# Editing a minibinder against a DUF309 protein

The binder covers a mostly helical surface of a DUF309 domain-containing protein from Aureibacillus halotolerans. Aromatic and aliphatic side chains line the middle of this surface, with a lysine- and arginine-rich helix on one side and the target's C-terminal helix on the other.

Target sequence: MTMHRDTNVPPEAFLSYLLHFHGTRDYFECHEILEDHWKSEDIKNPLWSGLIQLAVSQYHHRRGNFRGAVRLLEKAIVKLPADDPQLQELGVDGPQLHTLLNTLQTRAANQQLYKSVILPLSPSLQKACQVACDEQGLLFGQQSDLTNDSLINRHIERHLSDKRL

Starting binder, 89 residues: EVEKYKKELDKVLDELNEVQNIKTVKEFFREVPKEARKYVAPPVLQLWTLRLYEALGESEEDIEEVKREFDEYLEKLKEAVERYKRERQ

Co-folded model of the target and the binder:
């Protein structure tokens, strides 16, 4: 079949990314989920690697690694241009996302403290994410729990687990 | 490459875990003080970042900067482990 596919249904990996980005604030999990999706495609789509870099930048920023956050956001900005039709197809407001990315980069460059953000989603996509969060007992948009050592230190937890500590 | 850096880090972590008598990930988070964890987190973060940069095909300049930061943080971790070894003598 050569007809245009219905693009109103985002990939499950992207929906899972949104759930973790807003519900658990587990940016490490965001990167793993979307990286697996990105690797599975024959042509590596910079849309996904840009979103991966966004999530990883928030992991760096939350830990106070401002230089790492700035570098990752610079790359995400290039990969997620405001007028990318793929963003609109996913239910993401491209111009507002572009503004948000620049704001995040400026905050990190000025060494301002981390603050959890909500991505600019279409009303229907945001409601779907809110419902998914509610079903798992998560509050969509909640701030990172900075006292949760496992969340803040997921990279250590994963490294020690892989090491077979 | 990433595997070389991982081996260097793991050697230092093995020394730390031996000094602290830590056997599990849960024990690490429970038993290692926040001050000591501040020395572990940065080099591990840079290792993860290095792997990501290589996977995404980032520039050699960016990759070299991450490597340099890793080396800097690893030296601080080594110094912290040496202090713990002296304190337990």
């Amino acid at each position: 079949m050569t007809m245009h596919r219905d693009t109103n249904v985002p990939p499950e990996a992207f929906l899972s990314y949104l759930l973790h980005f807003h519900g658990t604030r587990d940016y490490f999990e965001c990167h793993e989920i979307l990286e697996d999706h990105w690797k599975s495609e024959d042509i590596k789509n910079p849309l996904w690697s840009g979103l991966i870099q966004l999530a990883v930048s928030q992991y760096h920023h939350r830990r106070g690694n401002f230089r790492g956050a700035v570098r990752l956001l610079e790359k995400a900005i290039v990969k997620l241009p405001a007028d990318d039709p793929q963003l609109q197809e996913l239910g993401v407001d491209g111009p507002q996302l572009h503004t948000l990315l620049n704001t995040l980069q400026t905050r990190a460059a000025n060494q301002q403290l981390y603050k959890s953000v909500i991505l600019p989603l279409s009303p229907s996509l945001q409601k779907a994410c809110q419902v998914a969060c509610d079903e798992q007992g998560l509050l969509f948009g909640q701030q990172s729990d900075l006292t949760n050592d496992s969340l803040i230190n997921r990279h250590i937890e994963r490294h020690l687990s892989d090491k077979r500590l | 490459e990433v595997e070389k850096y991982k081996k260097e880090l793991d050697k230092v972590l093995d020394e730390l875990n031996e000094v602290q008598n830590i056997k599990t990930v849960k024990e690490f988070f429970r038993e290692v003080p926040k001050e000591a964890r501040k020395y572990v987190a940065p080099p591990v973060l840079q290792l993860w970042t290095l792997r990501l940069y290589e996977a995404l095909g980032e520039s050699e300049e960016d990759i070299e900067e991450v490597k340099r930061e890793f080396d800097e943080y690893l030296e601080k971790l080594k110094e912290a482990v040496e202090r713990y070894k002296r304190e337990r003598q």

The binder's third helix lies across the middle, its first two meet the C-terminal helix, and its fourth faces the basic residues. Every structure and binding effect here comes from computer prediction, not measurement. Edited positions always belong to the binder, and each design is compared with the parent, meaning the best design so far.

## Design 1

The edits are R37->F and Y53->F, both in helix 3. R37 forms a salt bridge with target D149, while Y53 hydrogen-bonds to target R71 and lies against L72 and K75.

The pair is predicted to strengthen binding and becomes the parent. F37 rests on target I156, and F53 and binder V66 both contact target R71, with F53 also keeping L72. Nonpolar packing may outweigh the lost polar bonds, though neither edit is tested alone.

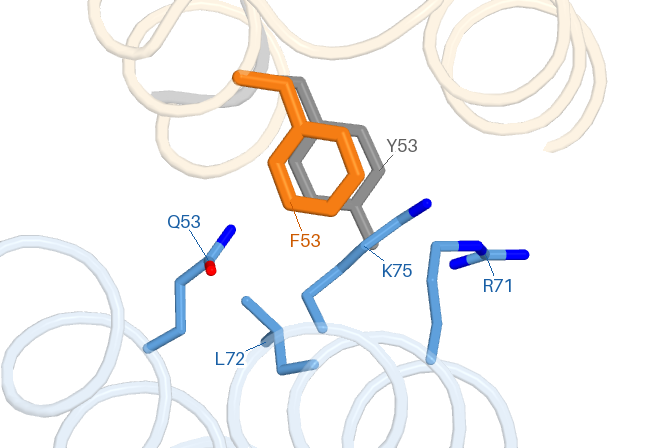
Y53->F beside target Q53, R71, L72 and K75, with the old side chain gray, the new one orange and target residues blue. Throughout, dashed lines are the polar contacts of just the one model drawn; the text follows the consensus of the predictions, so the two can differ.

## Design 2

This design combines I22->L, L47->R, L56->R and E69->R. I22 and L47 graze target L165 and H159 respectively, L56 sits against target W38, S49 and Q53, and E69 pairs with target R67 and R71.

The modelled interaction gets much weaker, and the binder has no reliable placement. Plausibly, R56 puts charge where nonpolar packing is needed, and R69 repels the target's arginines.

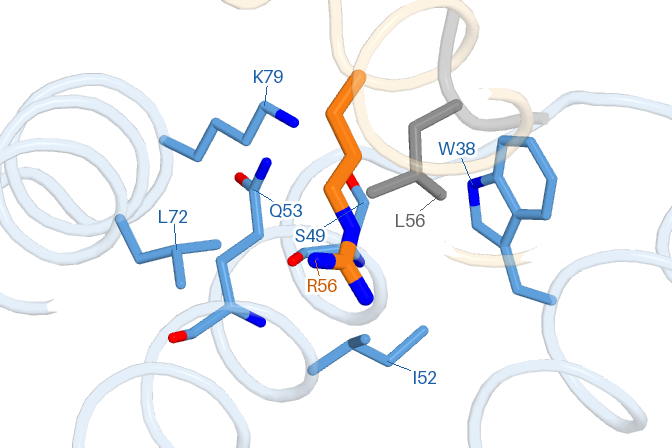
L56->R, overlaid on the parent's pose, near target W38, S49, I52 and Q53.

## Design 3

Here the edits are E58->D and V66->Q. E58 hydrogen-bonds to target Q53 and pairs with K75 and K79, and V66 leans on target R71.

Together they are expected to hurt. D58 keeps target Q53 and K79 but loses K75, Q66 hardly reaches R71, and helix 4 loses contacts with target R67. A shorter acid and a polar replacement for valine may loosen this flank.

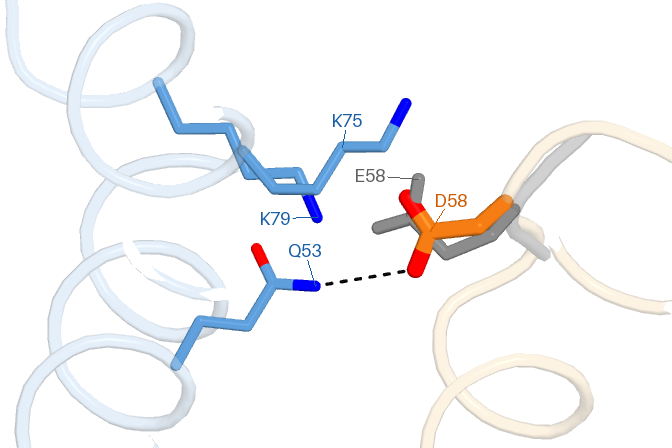
E58->D with target Q53, K75 and K79.

## Design 4

A41->G, V44->T and L56->F change helix 3, and E69->D changes helix 4. The A41 backbone hydrogen-bonds to target H155, and V44 contacts target H155, I156 and H159. L56 meets target W38, S49 and Q53, while E69 pairs with target R67 and R71.

This design is superior by the score, so all four edits carry forward. F56 adds target I52 to the leucine's contacts, as binder L52 shifts from I52 to target H31. G41 keeps the backbone bond, T44 keeps both histidines, and D69 keeps its salt bridges. The ring may fill its site better, but the gain belongs to the set.

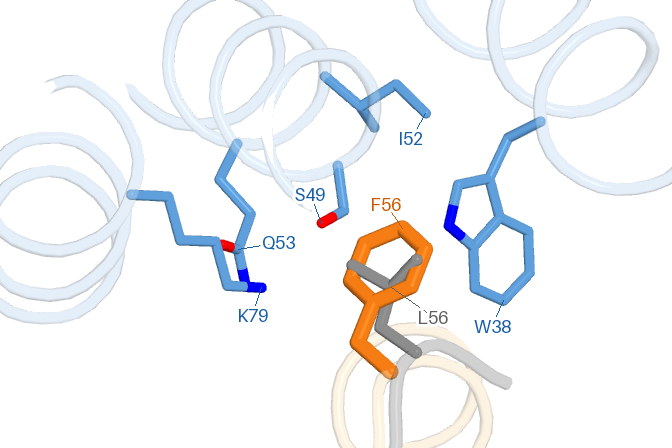
L56->F among target W38, S49, I52, Q53 and K79.

## Design 5

The edits are L47->S and R51->K. L47 only brushes target H159, whereas R51 hydrogen-bonds to target H31 and pairs with E35, despite sitting near K39.

Binding is predicted to weaken. S47 remains marginal, and K51 holds no stable contact. Lysine keeps the charge but probably cannot reproduce the reach and hydrogen-bond geometry of arginine.

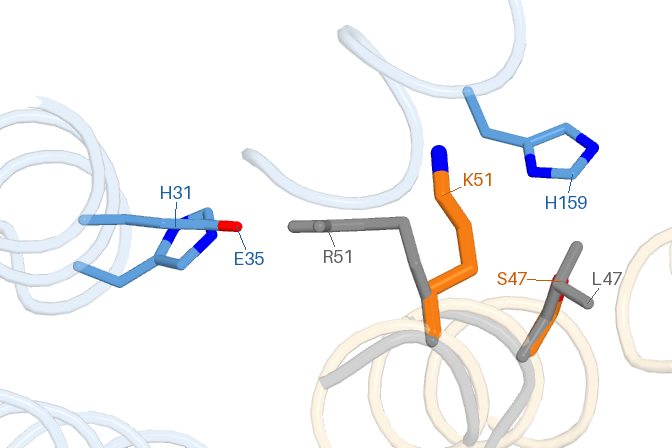
R51->K and L47->S with target H31, E35 and H159.

## Design 6

N17->H changes a residue with no consistent target contact, and V25->A trims one that rests on target L160.

The result is inferior by the score. H17 skims target L160 and K163, A25 still meets L160, and binder F37 loses the contact it has in the parent with target N153. Alanine may simply cover the leucine less well.

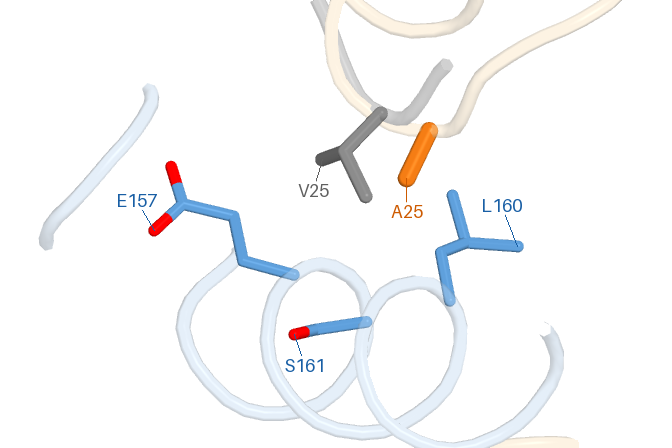
V25->A near target E157, L160 and S161.

## Design 7

This one makes L45->Y, T49->Q, E58->D and E72->D. L45 nestles among target Y59, H60, N65 and H155, and T49 hydrogen-bonds to H60. E58 engages target Q53, K75 and K79, and E72 pairs with target R67.

Predicted binding weakens sharply, with no trustworthy pose. The larger Y45 and Q49 could crowd the area around target H60, while the shortened acids may fall short of their partners.

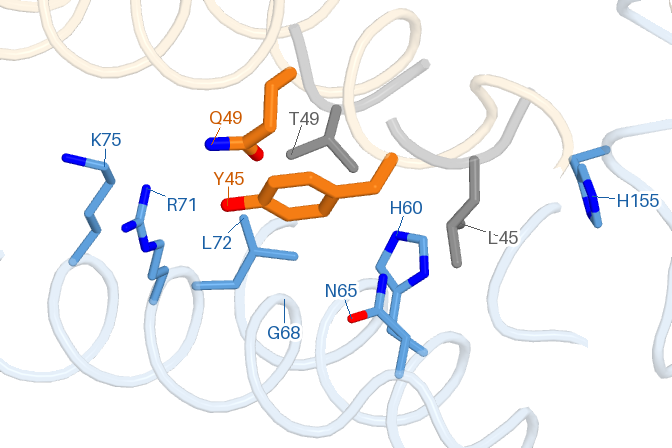
L45->Y and T49->Q with target residues including H60, N65 and H155.

## Design 8

The edits are I22->V, K23->E, F28->L and D62->R. I22 and K23 have no lasting target contacts, and binder F28 lies on target L160. D62 pairs with target K75 but sits close to E74.

These are expected to hurt badly. V22 and E23 stay uninvolved, L28 still meets target L160, and R62 pairs with target E74 while approaching the like-charged K75. Binder D10 and D14 also lose target K163, so the cause may extend beyond the charge reversal.

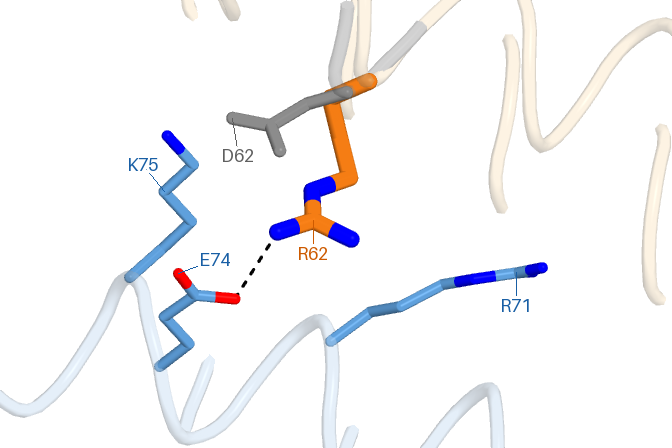
D62->R beside target R71, E74 and K75.

## Design 9

I22->M alters a loop residue with no regular target partner. F37->R restores the original arginine in place of a ring that rests on target N153.

The modelled interaction becomes far weaker, and the binder's position is uncertain. Losing the ring may matter, but the starting binder accommodates R37, so M22 or the changed surroundings could contribute.

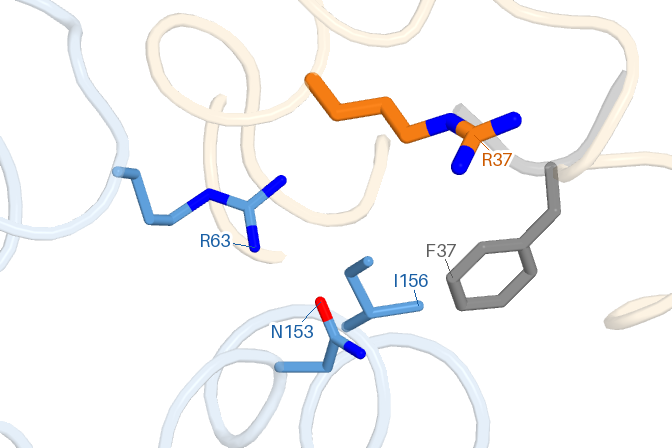
F37->R, overlaid on the parent's pose, near target R63, N153 and I156.

## Design 10

Next come F53->D and A55->F. F53 lies against target R71 and L72, and A55 makes glancing contact with target W38.

The design is far inferior by the score and yields no dependable pose. Aspartate likely suits the target's leucine poorly, even with arginine nearby, and F55 may be too bulky.

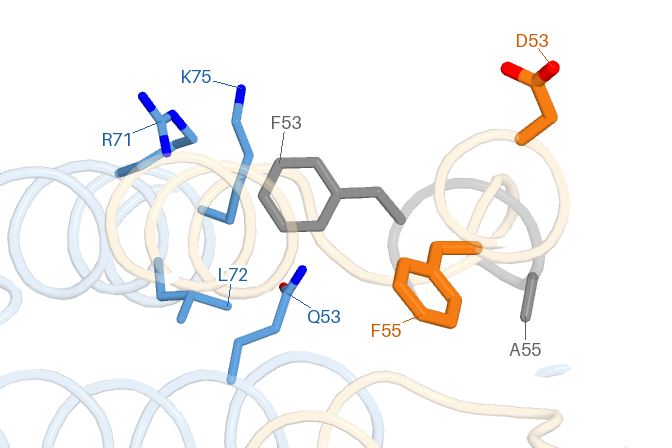
F53->D and A55->F, overlaid on the parent's pose, with target Q53, R71, L72 and K75.

## Design 11

The edits are D10->V and A55->G. D10 hydrogen-bonds to target H159 and contacts K163, while A55 just reaches target W38.

A large weakening of binding is predicted. V10 has no stable partner, binder L9 loses target H159, and G55 remains peripheral. Valine cannot supply the hydrogen bond, and glycine may destabilize helix 3.

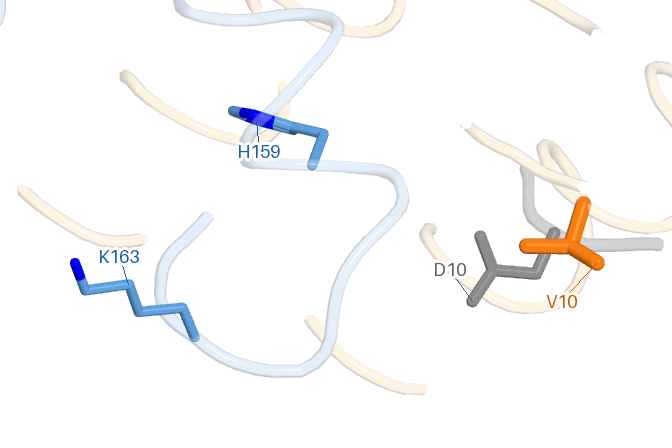
D10->V with target H159 and K163.

## Design 12

This design pairs K6->A with F53->L. K6 lies along target H159, and F53 covers target R71 and L72.

The modelled interaction gets weaker. A6 loses its contact, L53 only grazes target Q53 and L72, and binder R51 loses its bonds to target H31 and E35. Both replacements may be too small, suggesting that hydrophobicity alone is insufficient at position 53.

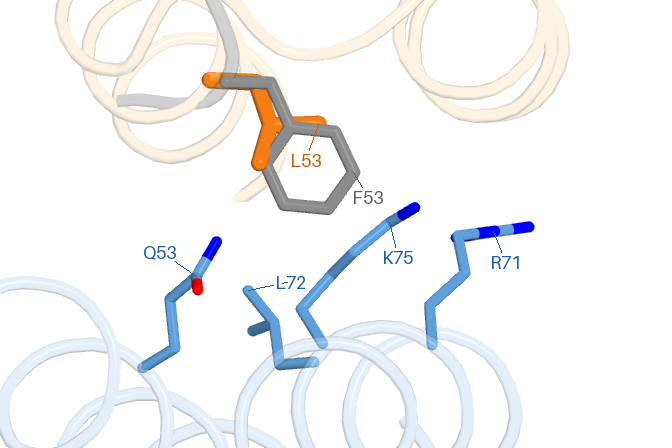
F53->L near target Q53, R71, L72 and K75.

## Design 13

The edits are V40->I, L47->I, F53->D and D69->S. V40 rests on target I156, and L47 brushes H159. F53 contacts target R71 and L72, and D69 pairs with target R67 and R71.

The combination is expected to hurt greatly, and no convincing pose emerges. As in design 10, aspartate replaces the ring at 53, making it a suspect, though serine also removes the charge facing the arginines.

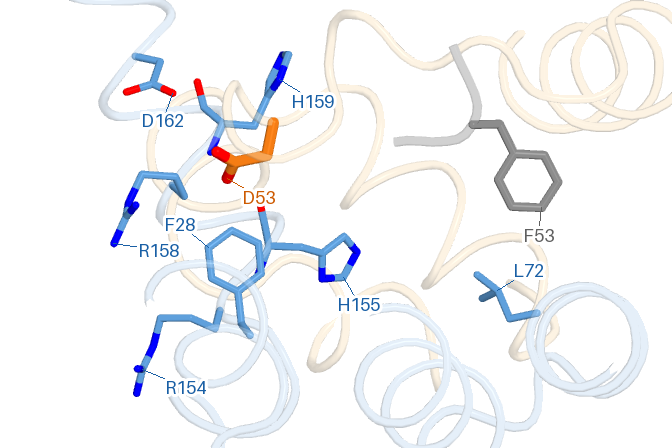
F53->D, overlaid on the parent's pose, with target residues including F28, L72, H155 and H159.

## Design 14

F28->Y adds a hydroxyl to the binder ring on target L160. P42->K replaces a proline that scarcely meets target R63.

This pair is predicted to weaken binding. Both positions keep similar contacts, although binder V40 loses target I156. The contacts leave the cause unclear, but removing proline might alter the local helix geometry.

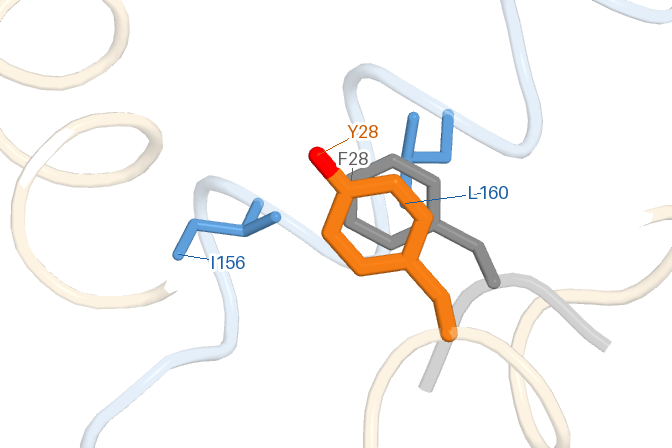
Binder F28->Y beside target I156 and L160.

## Design 15

Here the edits are L9->I, L13->E, K23->Q and D62->H. L9 contacts target H159, L13 skims target H159, L160 and K163, and K23 has no steady partner. D62 pairs with target K75, near E74.

By the score, this is much inferior. E13 bonds to target H159 and K163, but I9 barely reaches H159 and binder D10 loses its hydrogen bond there. H62 hydrogen-bonds to target K75, and Q23 stays uninvolved. The new acid may displace existing interactions or disturb the binder's own packing.

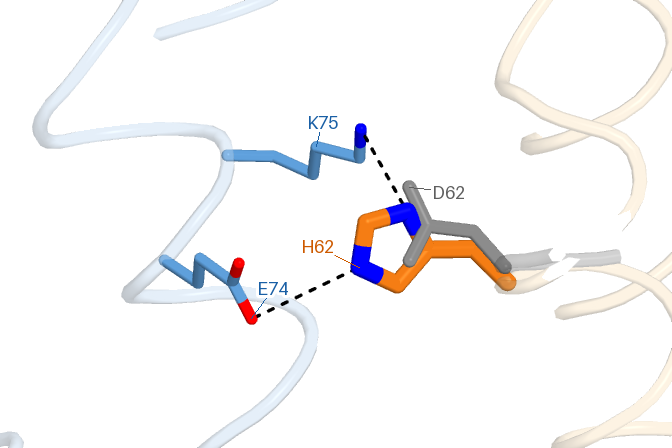
D62->H with target E74 and K75.

## Design 16

This design makes L13->F, L45->M, L47->E and F56->M. L13 lightly contacts target H159, L160 and K163, and L47 brushes H159. L45 sits among target Y59, H60, N65 and H155, and F56 among target W38, S49, I52 and Q53.

The modelled interaction gets considerably weaker. Yet F13 packs more closely, M45 adds target R63, M56 keeps the same partners, and E47 stays marginal. These contacts do not explain the loss, though flexible methionines may fit less snugly.

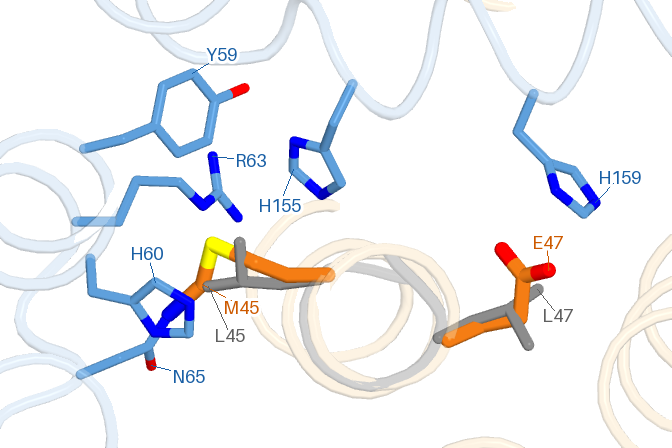
L45->M and L47->E with target Y59, H60, R63, N65, H155 and H159.

## Design 17

The edits are K6->R, F28->L, L52->F and F56->W. K6 contacts target H159, binder F28 meets target L160, and L52 lies on target H31 and V56. F56 touches target W38, S49, I52 and Q53.

They are predicted to weaken binding substantially. R6 hardly meets target H159, while L28 keeps L160. F52 loses target V56, W56 loses target S49, and binder R51 loses its bond to target H31. Enlarging neighboring side chains may overfill the center.

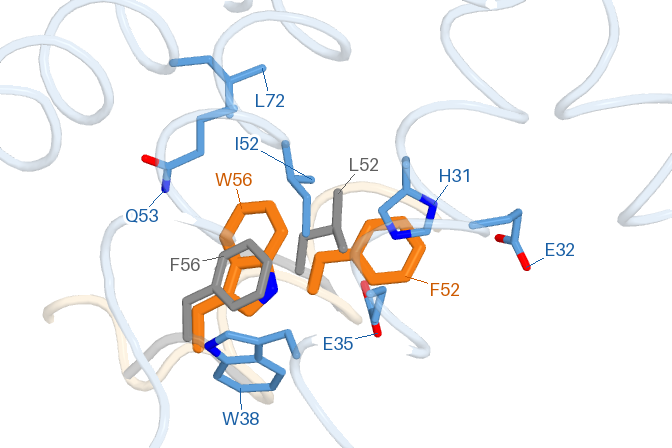
F56->W and L52->F with target residues including H31, W38, I52 and Q53.

## Design 18

K6->I replaces the lysine along target H159. D62->E lengthens the acid that pairs with target K75 near E74.

The edits are expected to hurt. E62 keeps its salt bridge and avoids target E74, but I6 barely contacts target H159. Alanine and arginine also lose that packing, so lysine may fit best, although position 6 never changes alone.

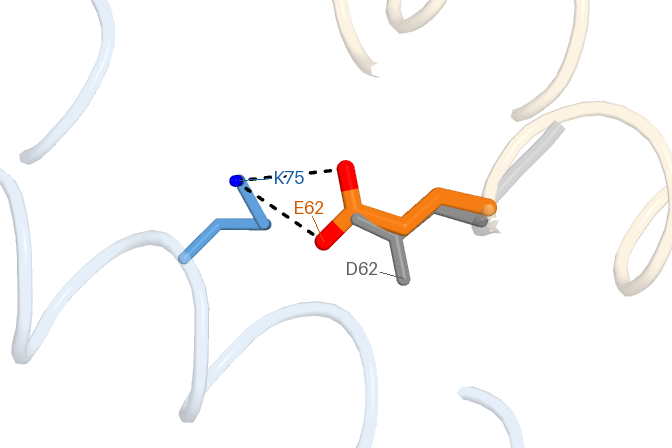
D62->E with target K75.

## What this target wants from a binder

The best overall is design 4, which carries R37->F, A41->G, V44->T, Y53->F, L56->F and E69->D and is predicted to bind more strongly than the start.

Final sequence: EVEKYKKELDKVLDELNEVQNIKTVKEFFREVPKEAFKYVGPPTLQLWTLRLFEAFGESEEDIEEVKRDFDEYLEKLKEAVERYKRERQ

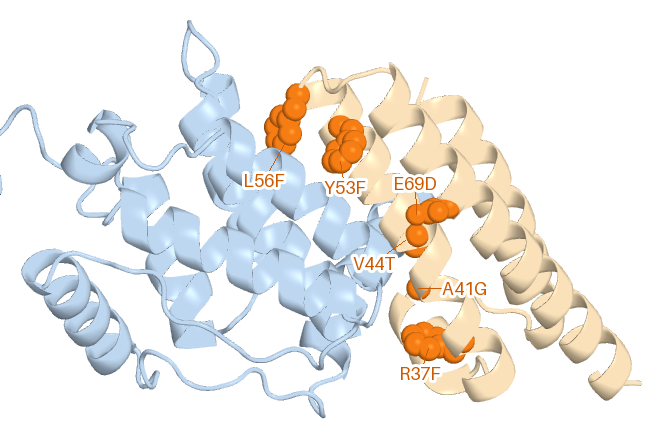
The final complex, with the target pale blue, the binder pale orange and side chains that differ from the start as orange spheres.

The predictions favor a closely fitted, largely nonpolar helix 3. Binder L45 sits by target Y59 and H60, L52 on target H31 and V56, F53 on target R71 and L72, and F56 by target W38 and I52. Binder W48, never edited, lies against target F28, H31, V56, Y59 and H155. Alongside, binder T49 bonds to target H60, and R51 to target H31 and E35.

Along the target's C-terminal helix, the favored design places nonpolar V25, F28, F29, F37 and V40, with small G41 and T44 at target H155. Binder K6, L9, D10 and D14 hold target H159 and K163. On the opposite flank, binder acids at 58, 62, 65, 69 and 72 complement target R67, R71, K75 and K79.

The predictions argue against charge at binder positions 53 and 56, extra bulk at 45 and 52, arginine in place of the acids at 62 and 69, and losing the bonds made by D10 or R51. Every design changes several residues together, so these preferences are inferences, and added contacts alone do not guarantee stronger predicted binding.